Engineer: What chemical problem does this site pose for a binder?

Analyst: The target is HycH, the formate hydrogenlyase maturation protein from Gammaproteobacteria. Its site mixes small greasy helix surface with acids, bases and neutral polar groups, so a binder must bury apolar side chains while matching charges around them. Every structure and binding effect discussed here is computed, not measured, and would need testing at the bench.

Target sequence: MSETVTFFILNQKFVDDKDAKPETQQLVYYGLAIGHHLGVIDCFKPAMSCPLTRYLEWLALIPSDLARRKLEGIPKYGEIVIDSSHVVLLAKGLAEMADDVEQEFLHWRDQLMTMLEMMQNEPAIQLIVRRLND

Engineer: And where does the binder begin?

Analyst: With a 66-residue minibinder, the first parent sequence.

Starting binder sequence: SARRNLIRFLGRIFKANSGESSDEFERLLADEKATVEQVRAFLAKYPISPKMKQSLVDMFTEFFLN

The two are predicted to dock like this:
Amino acid sequence: MSETVTFFILNQKFVDDKDAKPETQQLVYYGLAIGHHLGVIDCFKPAMSCPLTRYLEWLALIPSDLARRKLEGIPKYGEIVIDSSHVVLLAKGLAEMADDVEQEFLHWRDQLMTMLEMMQNEPAIQLIVRRLND
Amino acid sequence: SARRNLIRFLGRIFKANSGESSDEFERLLADEKATVEQVRAFLAKYPISPKMKQSLVDMFTEFFLN
């Protein structure tokens, strides 16, 4: 039995958009408010999921101290939020990862880089990243 | 390499905002002597919002000039 690190995509525009359906807004609010403690956020499709031990190995391959410290918040605190203000920091740090590592680690880098592109294009998008038990 | 990975990253953002291939933009960025003025002049040819053009210039500066 092991913990995972799971990246969820949340678009804050739909949370505050008056044109969004009321039931959708309540589901998102409910997931945000209690998902941390009750596992409700697991109802959203994860964008990326990593076994915790493998995530720690992946972090060790990131040379940038600033980028690594941001992502280390998950093993330390169980949850972090990544938003558009972190795009430059993380993109620069992930880009510095060596190319001669395991394909799974390169895939995780590429997936996160794609999420950073999404956030640059739509700043209302955030990543909610959680350490979860099975 | 770090430089190639960042060129691809900026290229994807350019493509998403211009609707055009990123090949010419990526070739410009691959020139280690490329300047902010050249990047700005290149972006001026495309219907990309002024805010996004400035963001691309700022990222170019942070990634390659700082």

Analyst: In its modelled complex, binder helix 1 lays Leu6 on target Ala95 and Phe9 among target Val87, Ala91, Met113 and Leu116. From helix 4, binder Phe63 covers target Val88 and Lys92, and binder Glu62 pairs with Lys92. Binder Asn5 and Asn17 add hydrogen bonds to the target.

Engineer: First step, on helix 4 of the binder. If serine 55 becomes leucine, does the binder become less sticky toward the target?

Analyst: Yes, much less sticky, by prediction, so the parent sequence stays. Ser55 only grazes target Gln120, and with leucine the model finds no trustworthy pose. A bulky greasy side chain probably suits that polar neighbor poorly.

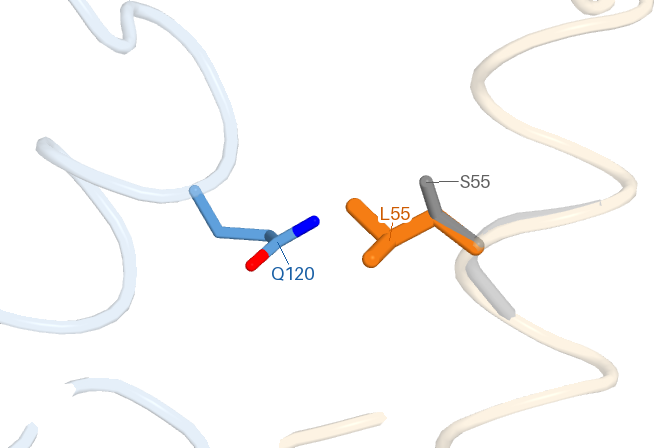
Serine 55 to leucine laid onto the earlier pose, with the old side chain gray, the new one orange and target Gln120 blue. In every panel, a dashed line is a polar contact in that particular model; the discussion ignores those that don't recur across predictions.

Engineer: Next, helix 1. Does asparagine 5 to arginine strengthen or weaken the complex?

Analyst: It is predicted to strengthen it, and the variant becomes the parent sequence. Asn5 bonded to the backbone of target Ala95. The Arg5 side chain keeps that bond, adds one to the backbone of Met97 and forms a salt bridge with target Asp99. Opposite charge is the likely benefit, enough to outweigh crowding near target Arg109 and the loss of two contacts elsewhere: Ser1's backbone bond to Asp99 and Glu62's salt bridge with Lys92.

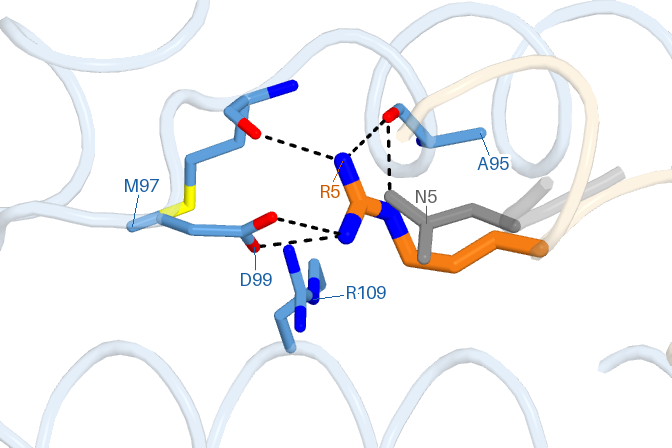
Asparagine 5 to arginine, with target Ala95, Met97, Asp99 and Arg109.

Engineer: Is arginine 5 to valine bad news for binding?

Analyst: Yes, the prediction is bad news, though not a collapse, and Arg5 stays. Val5 still rests on target Ala95 but loses the hydrogen bonds and the Asp99 salt bridge. The two contacts lost in the previous step return, yet they don't make up the difference. Valine, having no polar group to offer, probably wastes this spot.

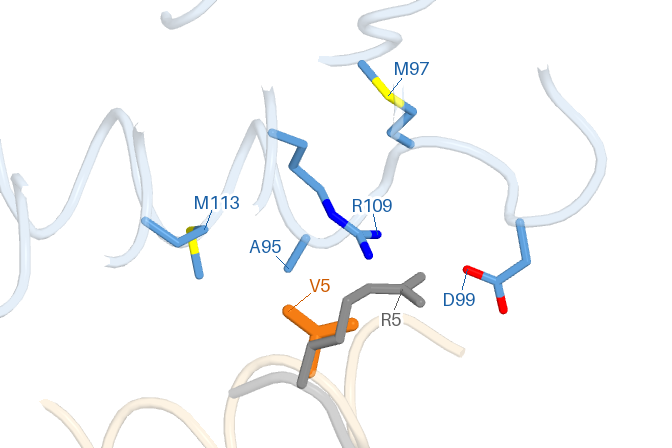
Arginine 5 to valine, with target Ala95, Met97, Asp99, Arg109 and Met113.

Engineer: What is the binding consequence of arginine 5 to aspartate?

Analyst: Strongly reduced binding, as modelled; the parent sequence is unchanged. Arg5's network with Ala95, Met97 and Asp99 has no reliable replacement, because the pose itself becomes uncertain. An acid facing target Asp99 would be expected to repel it, despite Arg109 nearby.

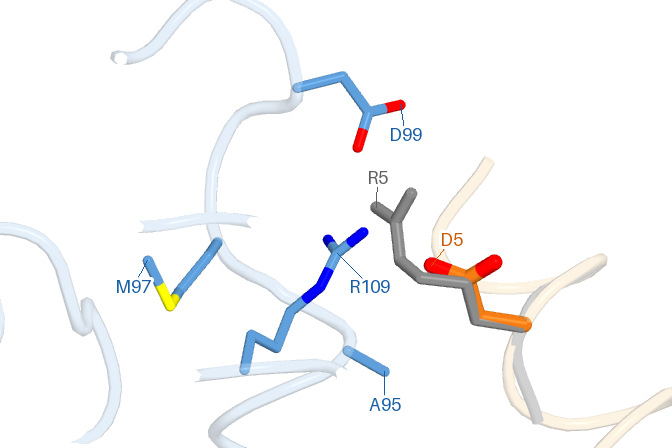
Arginine 5 to aspartate, with target Ala95, Met97, Asp99 and Arg109.

Engineer: Now two substitutions together: alanine 16 to serine on helix 1 and glutamate 62 to aspartate on helix 4. Does the binder become less sticky?

Analyst: Yes, far less sticky in the predictions, and neither is kept. Ala16 only skims target Asn121, while Glu62 lies against Val88 and its backbone bonds to Lys92. The model loses confidence in the whole arrangement. Aspartate keeps the charge but is shorter, which may matter; the pair can't be separated here.

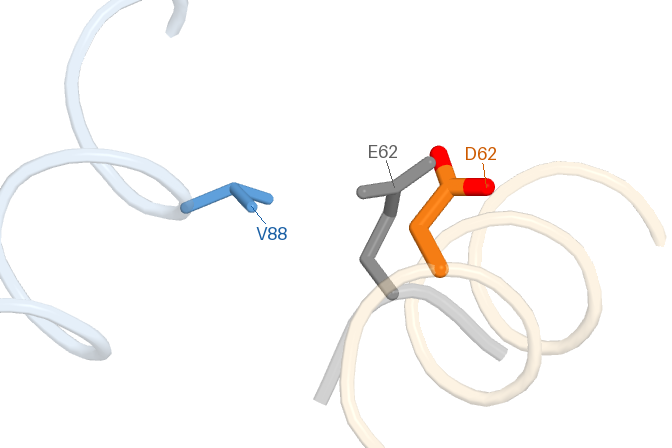
Glutamate 62 to aspartate laid onto the earlier pose, with target Val88.

Engineer: Three changes on helix 1: alanine 2 to arginine, alanine 16 to proline and asparagine 17 to isoleucine. Do they strengthen or weaken the complex?

Analyst: They are expected to weaken it severely, so the parent sequence stands. Ala2 sits on target Glu96, Ala16 is near Asn121, and Asn17 hydrogen-bonds to Asn121. No dependable pose survives. Proline tends to break helices, so it is a plausible culprit, but the trio doesn't isolate it.

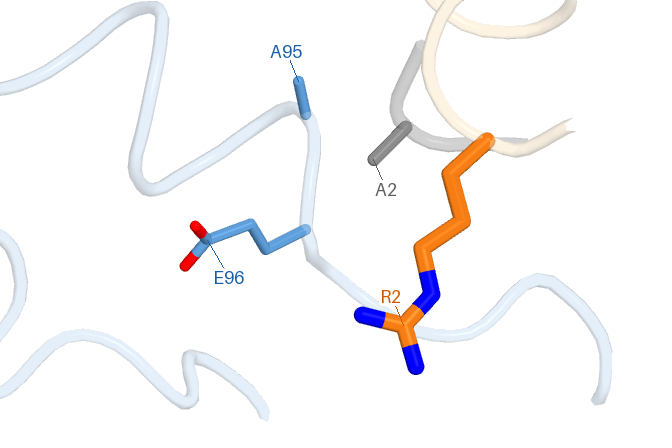
Alanine 2 to arginine laid onto the earlier pose, with target Ala95 and Glu96.

Engineer: Is the set arginine 12 to histidine, phenylalanine 63 to glutamine and asparagine 66 to aspartate bad news?

Analyst: Yes, very bad news by prediction, and none is carried forward. Arg12 on helix 1 lies against target Glu117; Phe63 on helix 4 covers Val88 and Lys92; Asn66, in the end loop, scarcely meets Lys92. The binding mode becomes unclear. Trading a greasy aromatic for a polar amide may contribute, though the blame is shared among three.

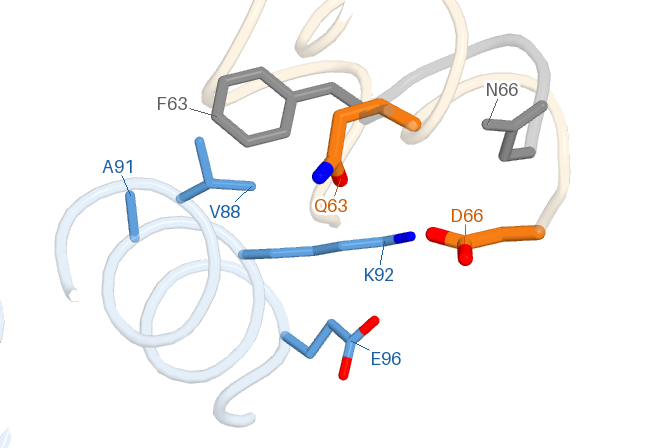
Phenylalanine 63 to glutamine and asparagine 66 to aspartate laid onto the earlier pose, with target Val88, Ala91, Lys92 and Glu96.

Engineer: What follows from lysine 33 to serine, in a loop, with methionine 52 to arginine on helix 4?

Analyst: Enhanced binding, as predicted, and both enter the parent sequence. Position 33 has no steady target contact before or after. Met52 merely brushed target Gln120, whereas the Arg52 side chain hydrogen-bonds to the backbone of Asn121. Ser55 also gains a bond to Gln120 and Phe63 reaches Ala91, while Asn17 loses its bond to Asn121. A polar side chain likely suits this polar edge better, but the two edits weren't tested apart.

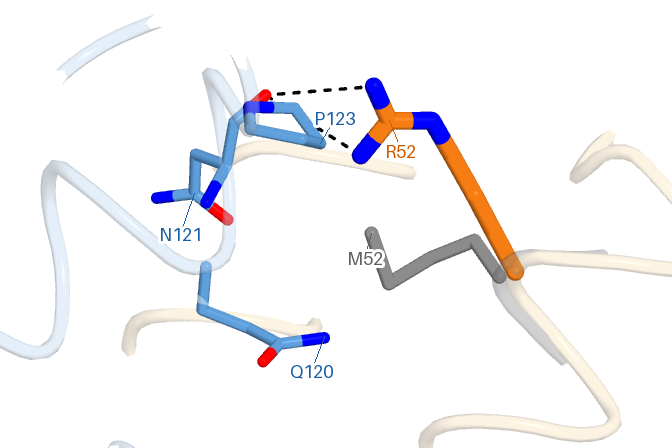
Methionine 52 to arginine, with target Gln120, Asn121 and Pro123.

Engineer: Alanine 16 to lysine, phenylalanine 42 to valine and leucine 56 to phenylalanine come next. Does the binder become less sticky?

Analyst: No, it is predicted to become stickier, and all three join the parent sequence. Lys16 lies properly against target Asn121, where Ala16 hardly reached. Positions 42 (helix 3) and 56 (helix 4) have no steady target contact either way. Asn17 regains its bond to Asn121, and Arg52 adds one to the backbone of Gln120. Lysine's longer reach may help, but the gain belongs to the set.

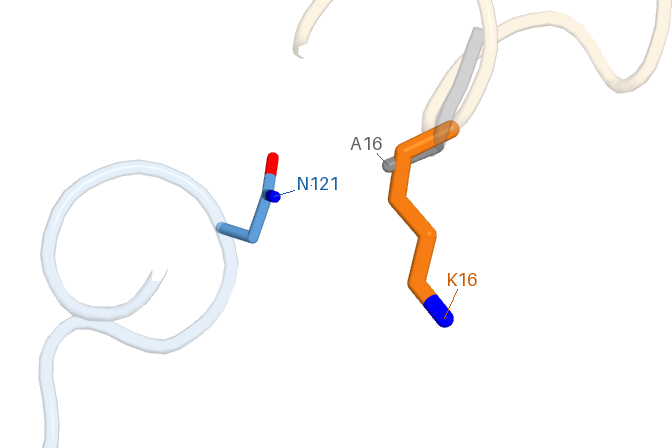
Alanine 16 to lysine, with target Asn121.

Engineer: Does arginine 12 to methionine, together with glutamate 62 to aspartate, strengthen or weaken the complex?

Analyst: It weakens it greatly, according to the model, so both are dropped. In the current parent sequence, Arg12 has a salt bridge with target Glu117, and Glu62 has one with Lys92. Methionine can't carry the first charge pair, a probable cost, but the pose is too uncertain to divide the damage.

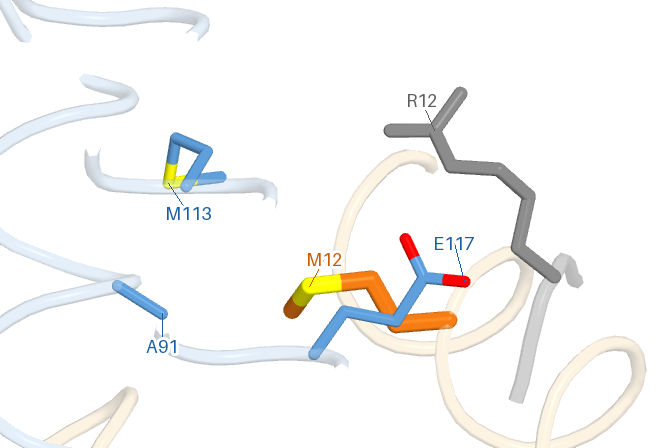
Arginine 12 to methionine laid onto the earlier pose, with target Ala91, Met113 and Glu117.

Engineer: Is it bad news to combine alanine 2 to leucine, arginine 5 to lysine and arginine 12 to tyrosine?

Analyst: Yes, the predicted news is very bad, and the parent sequence holds. Ala2 touches target Glu96, Arg5 grips Asp99 and the Ala95 and Met97 backbone, and Arg12 pairs with Glu117. None of this can be placed confidently afterward. Tyrosine gives up Arg12's positive charge, which may hurt; whether Lys5 alone would be tolerated stays open.

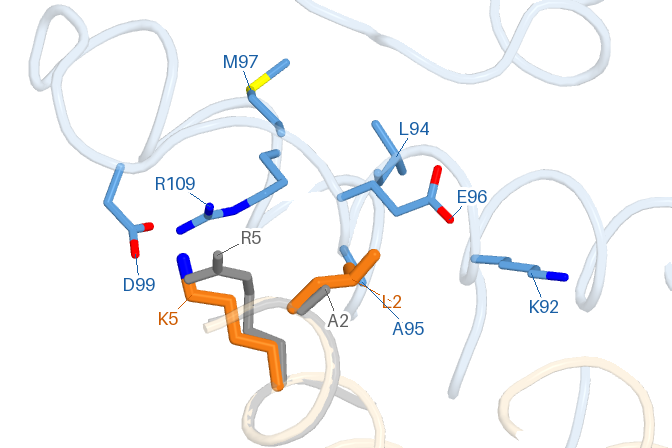
Arginine 5 to lysine and alanine 2 to leucine laid onto the earlier pose, with target Lys92, Leu94, Ala95, Glu96, Met97, Asp99 and Arg109.

Engineer: What is the consequence of phenylalanine 9 to aspartate, arginine 52 to lysine and phenylalanine 63 to methionine?

Analyst: Sharply reduced binding, by prediction; nothing is kept. Phe9 packs among target Ala91, Met113, Leu116 and Glu117, Arg52 bonds to the backbone of Gln120 and Asn121, and Phe63 covers Val88, Ala91 and Lys92. The model no longer supports that arrangement. A charged Asp9 in a largely greasy pocket is a likely problem, though not an isolated one.

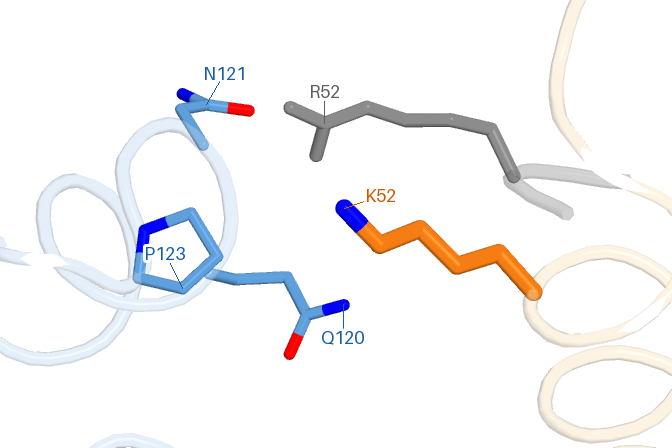
Arginine 52 to lysine laid onto the earlier pose, with target Gln120, Asn121 and Pro123.

Engineer: With lysine 16 to asparagine, glutamate 62 to alanine and phenylalanine 63 to valine, is the binder less sticky?

Analyst: Yes, far less sticky as computed, and the parent sequence remains. At stake are Lys16's contact with target Asn121, Glu62's pairing with Lys92 and Phe63's cover over Val88, Ala91 and Lys92. No confident replacement appears. Alanine removes the charge facing Lys92, one possible cause among three.

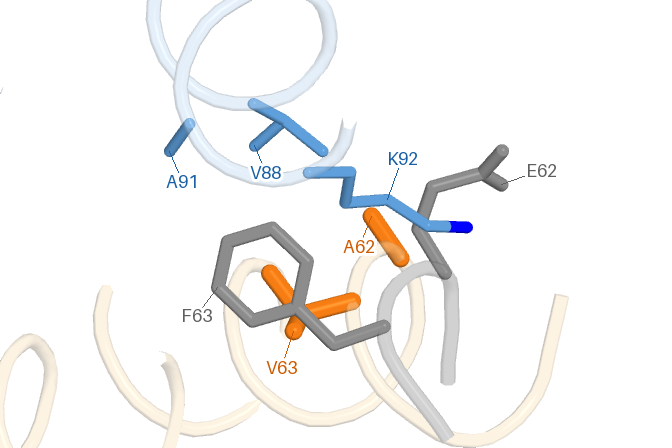
Phenylalanine 63 to valine and glutamate 62 to alanine, with target Val88, Ala91 and Lys92.

Engineer: Does arginine 5 to glutamate, by itself, strengthen or weaken the complex?

Analyst: It is predicted to weaken it drastically, so Arg5 stays. The salt bridge with target Asp99 and the backbone bonds to Ala95 and Met97 give way to an unreliable pose. As with aspartate, like charge against Asp99 is the probable trouble.

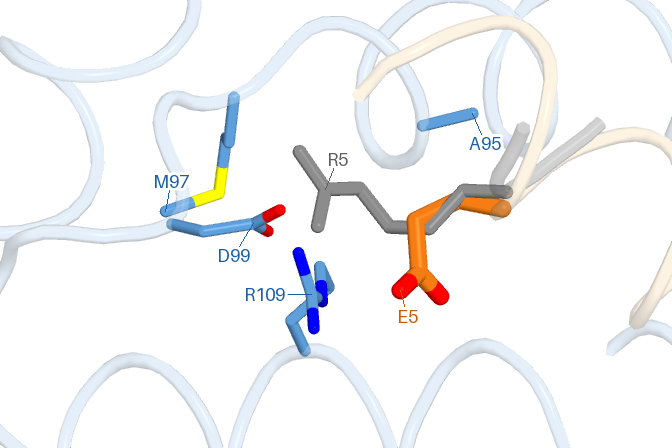
Arginine 5 to glutamate, with target Ala95, Met97, Asp99 and Arg109.

Engineer: Is leucine 6 to isoleucine, on helix 1, bad news?

Analyst: Yes, moderately bad news in the predictions, and Leu6 is retained. Both side chains rest on target Ala95, so the listed contacts don't explain the loss. The two are equally greasy and differ only in branching, so shape may matter.

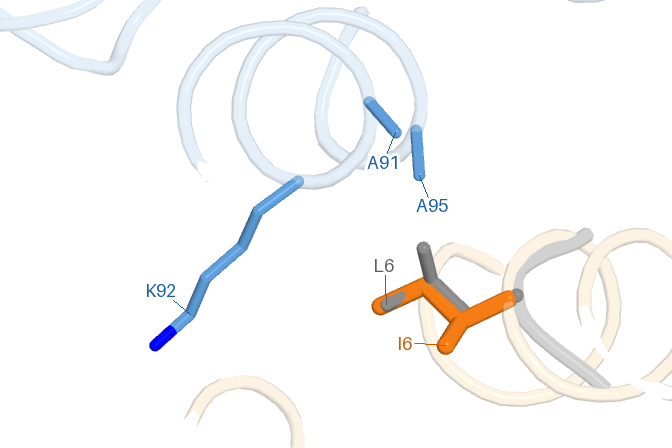
Leucine 6 to isoleucine, with target Ala91, Lys92 and Ala95.

Engineer: What does lysine 16 to aspartate do?

Analyst: Binding is greatly reduced in the model, and Lys16 stays. Its contact with target Asn121 is lost along with a confident pose. That contact alone hardly explains the size of the drop, since earlier parents managed with Ala16; the reversed charge may be to blame.

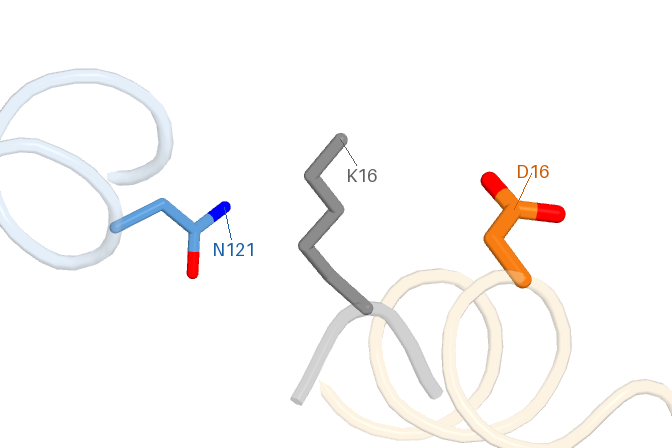
Lysine 16 to aspartate laid onto the earlier pose, with target Asn121.

Engineer: And arginine 5 to aspartate with lysine 16 to threonine: less sticky?

Analyst: Yes, much less sticky, by prediction, and neither is adopted. Arg5's links to target Asp99, Ala95 and Met97 and Lys16's contact with Asn121 all become uncertain. Asp5 already failed alone in an earlier parent sequence, probably through repulsion from Asp99, so this says little about Thr16.

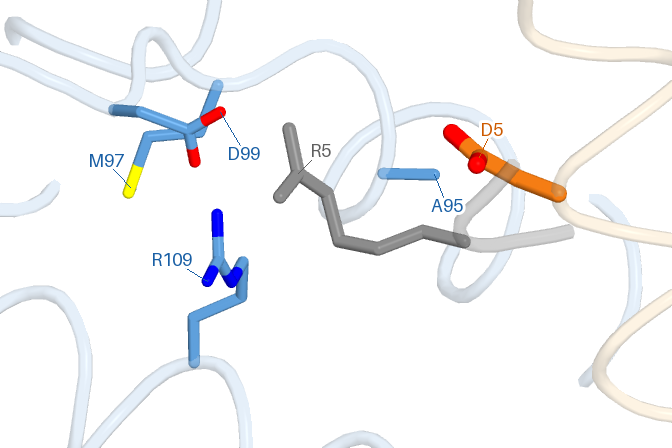
Arginine 5 to aspartate laid onto the earlier pose, with target Ala95, Met97, Asp99 and Arg109.

Engineer: Do arginine 52 to glutamate and phenylalanine 63 to proline, both on helix 4, strengthen or weaken the complex?

Analyst: They are expected to weaken it severely, and the parent sequence stands. Arg52's bonds to the backbone of target Gln120 and Asn121 and Phe63's packing on Val88, Ala91 and Lys92 lose their confident placement. Proline is a poor fit within a helix, a likely but unseparated cause.

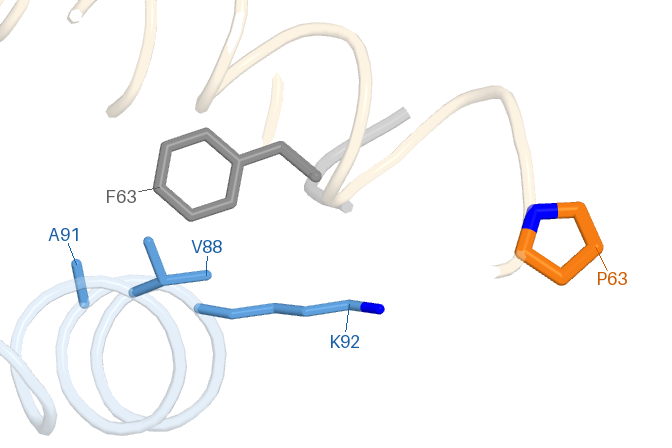
Phenylalanine 63 to proline laid onto the earlier pose, with target Val88, Ala91 and Lys92.

Engineer: Which sequence is the overall best, then?

Analyst: The parent sequence left by the step that introduced Lys16, Val42 and Phe56, which also carries Arg5, Ser33 and Arg52. It is predicted to bind far better than the starting design.

Final binder sequence: SARRRLIRFLGRIFKKNSGESSDEFERLLADESATVEQVRAVLAKYPISPKRKQSFVDMFTEFFLN

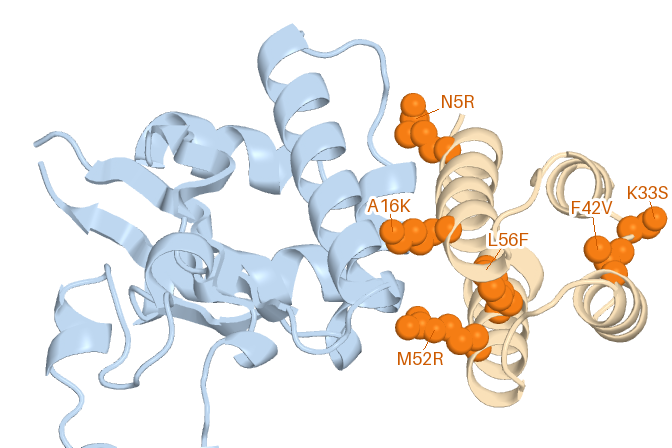
The whole final complex, target pale blue and binder pale orange, with side chains that differ from the start as orange spheres.

Engineer: What does this target want from a binder?

Analyst: The predictions favor arginine at binder position 5, facing target Asp99: asparagine and valine do worse there, and acids much worse. They favor leucine at 6, over Ala95. At 16, lysine looks useful beside Asn121 and aspartate harmful. Serine at 55 should stay small and polar near Gln120, since leucine fails there.

Other lessons are less certain, because the edits came in groups. Large aromatics at 9 and 63 appear to suit the greasy patch around Val88, Ala91, Met113 and Leu116; every set that replaced either one failed. Arg12 opposite Glu117 and Glu62 opposite Lys92 look worth keeping for their charges, and Arg52 for its bonds to the backbone of Gln120 and Asn121. What to avoid, most clearly, is an acid near Asp99; proline within the contact helices is also a sensible thing to leave out.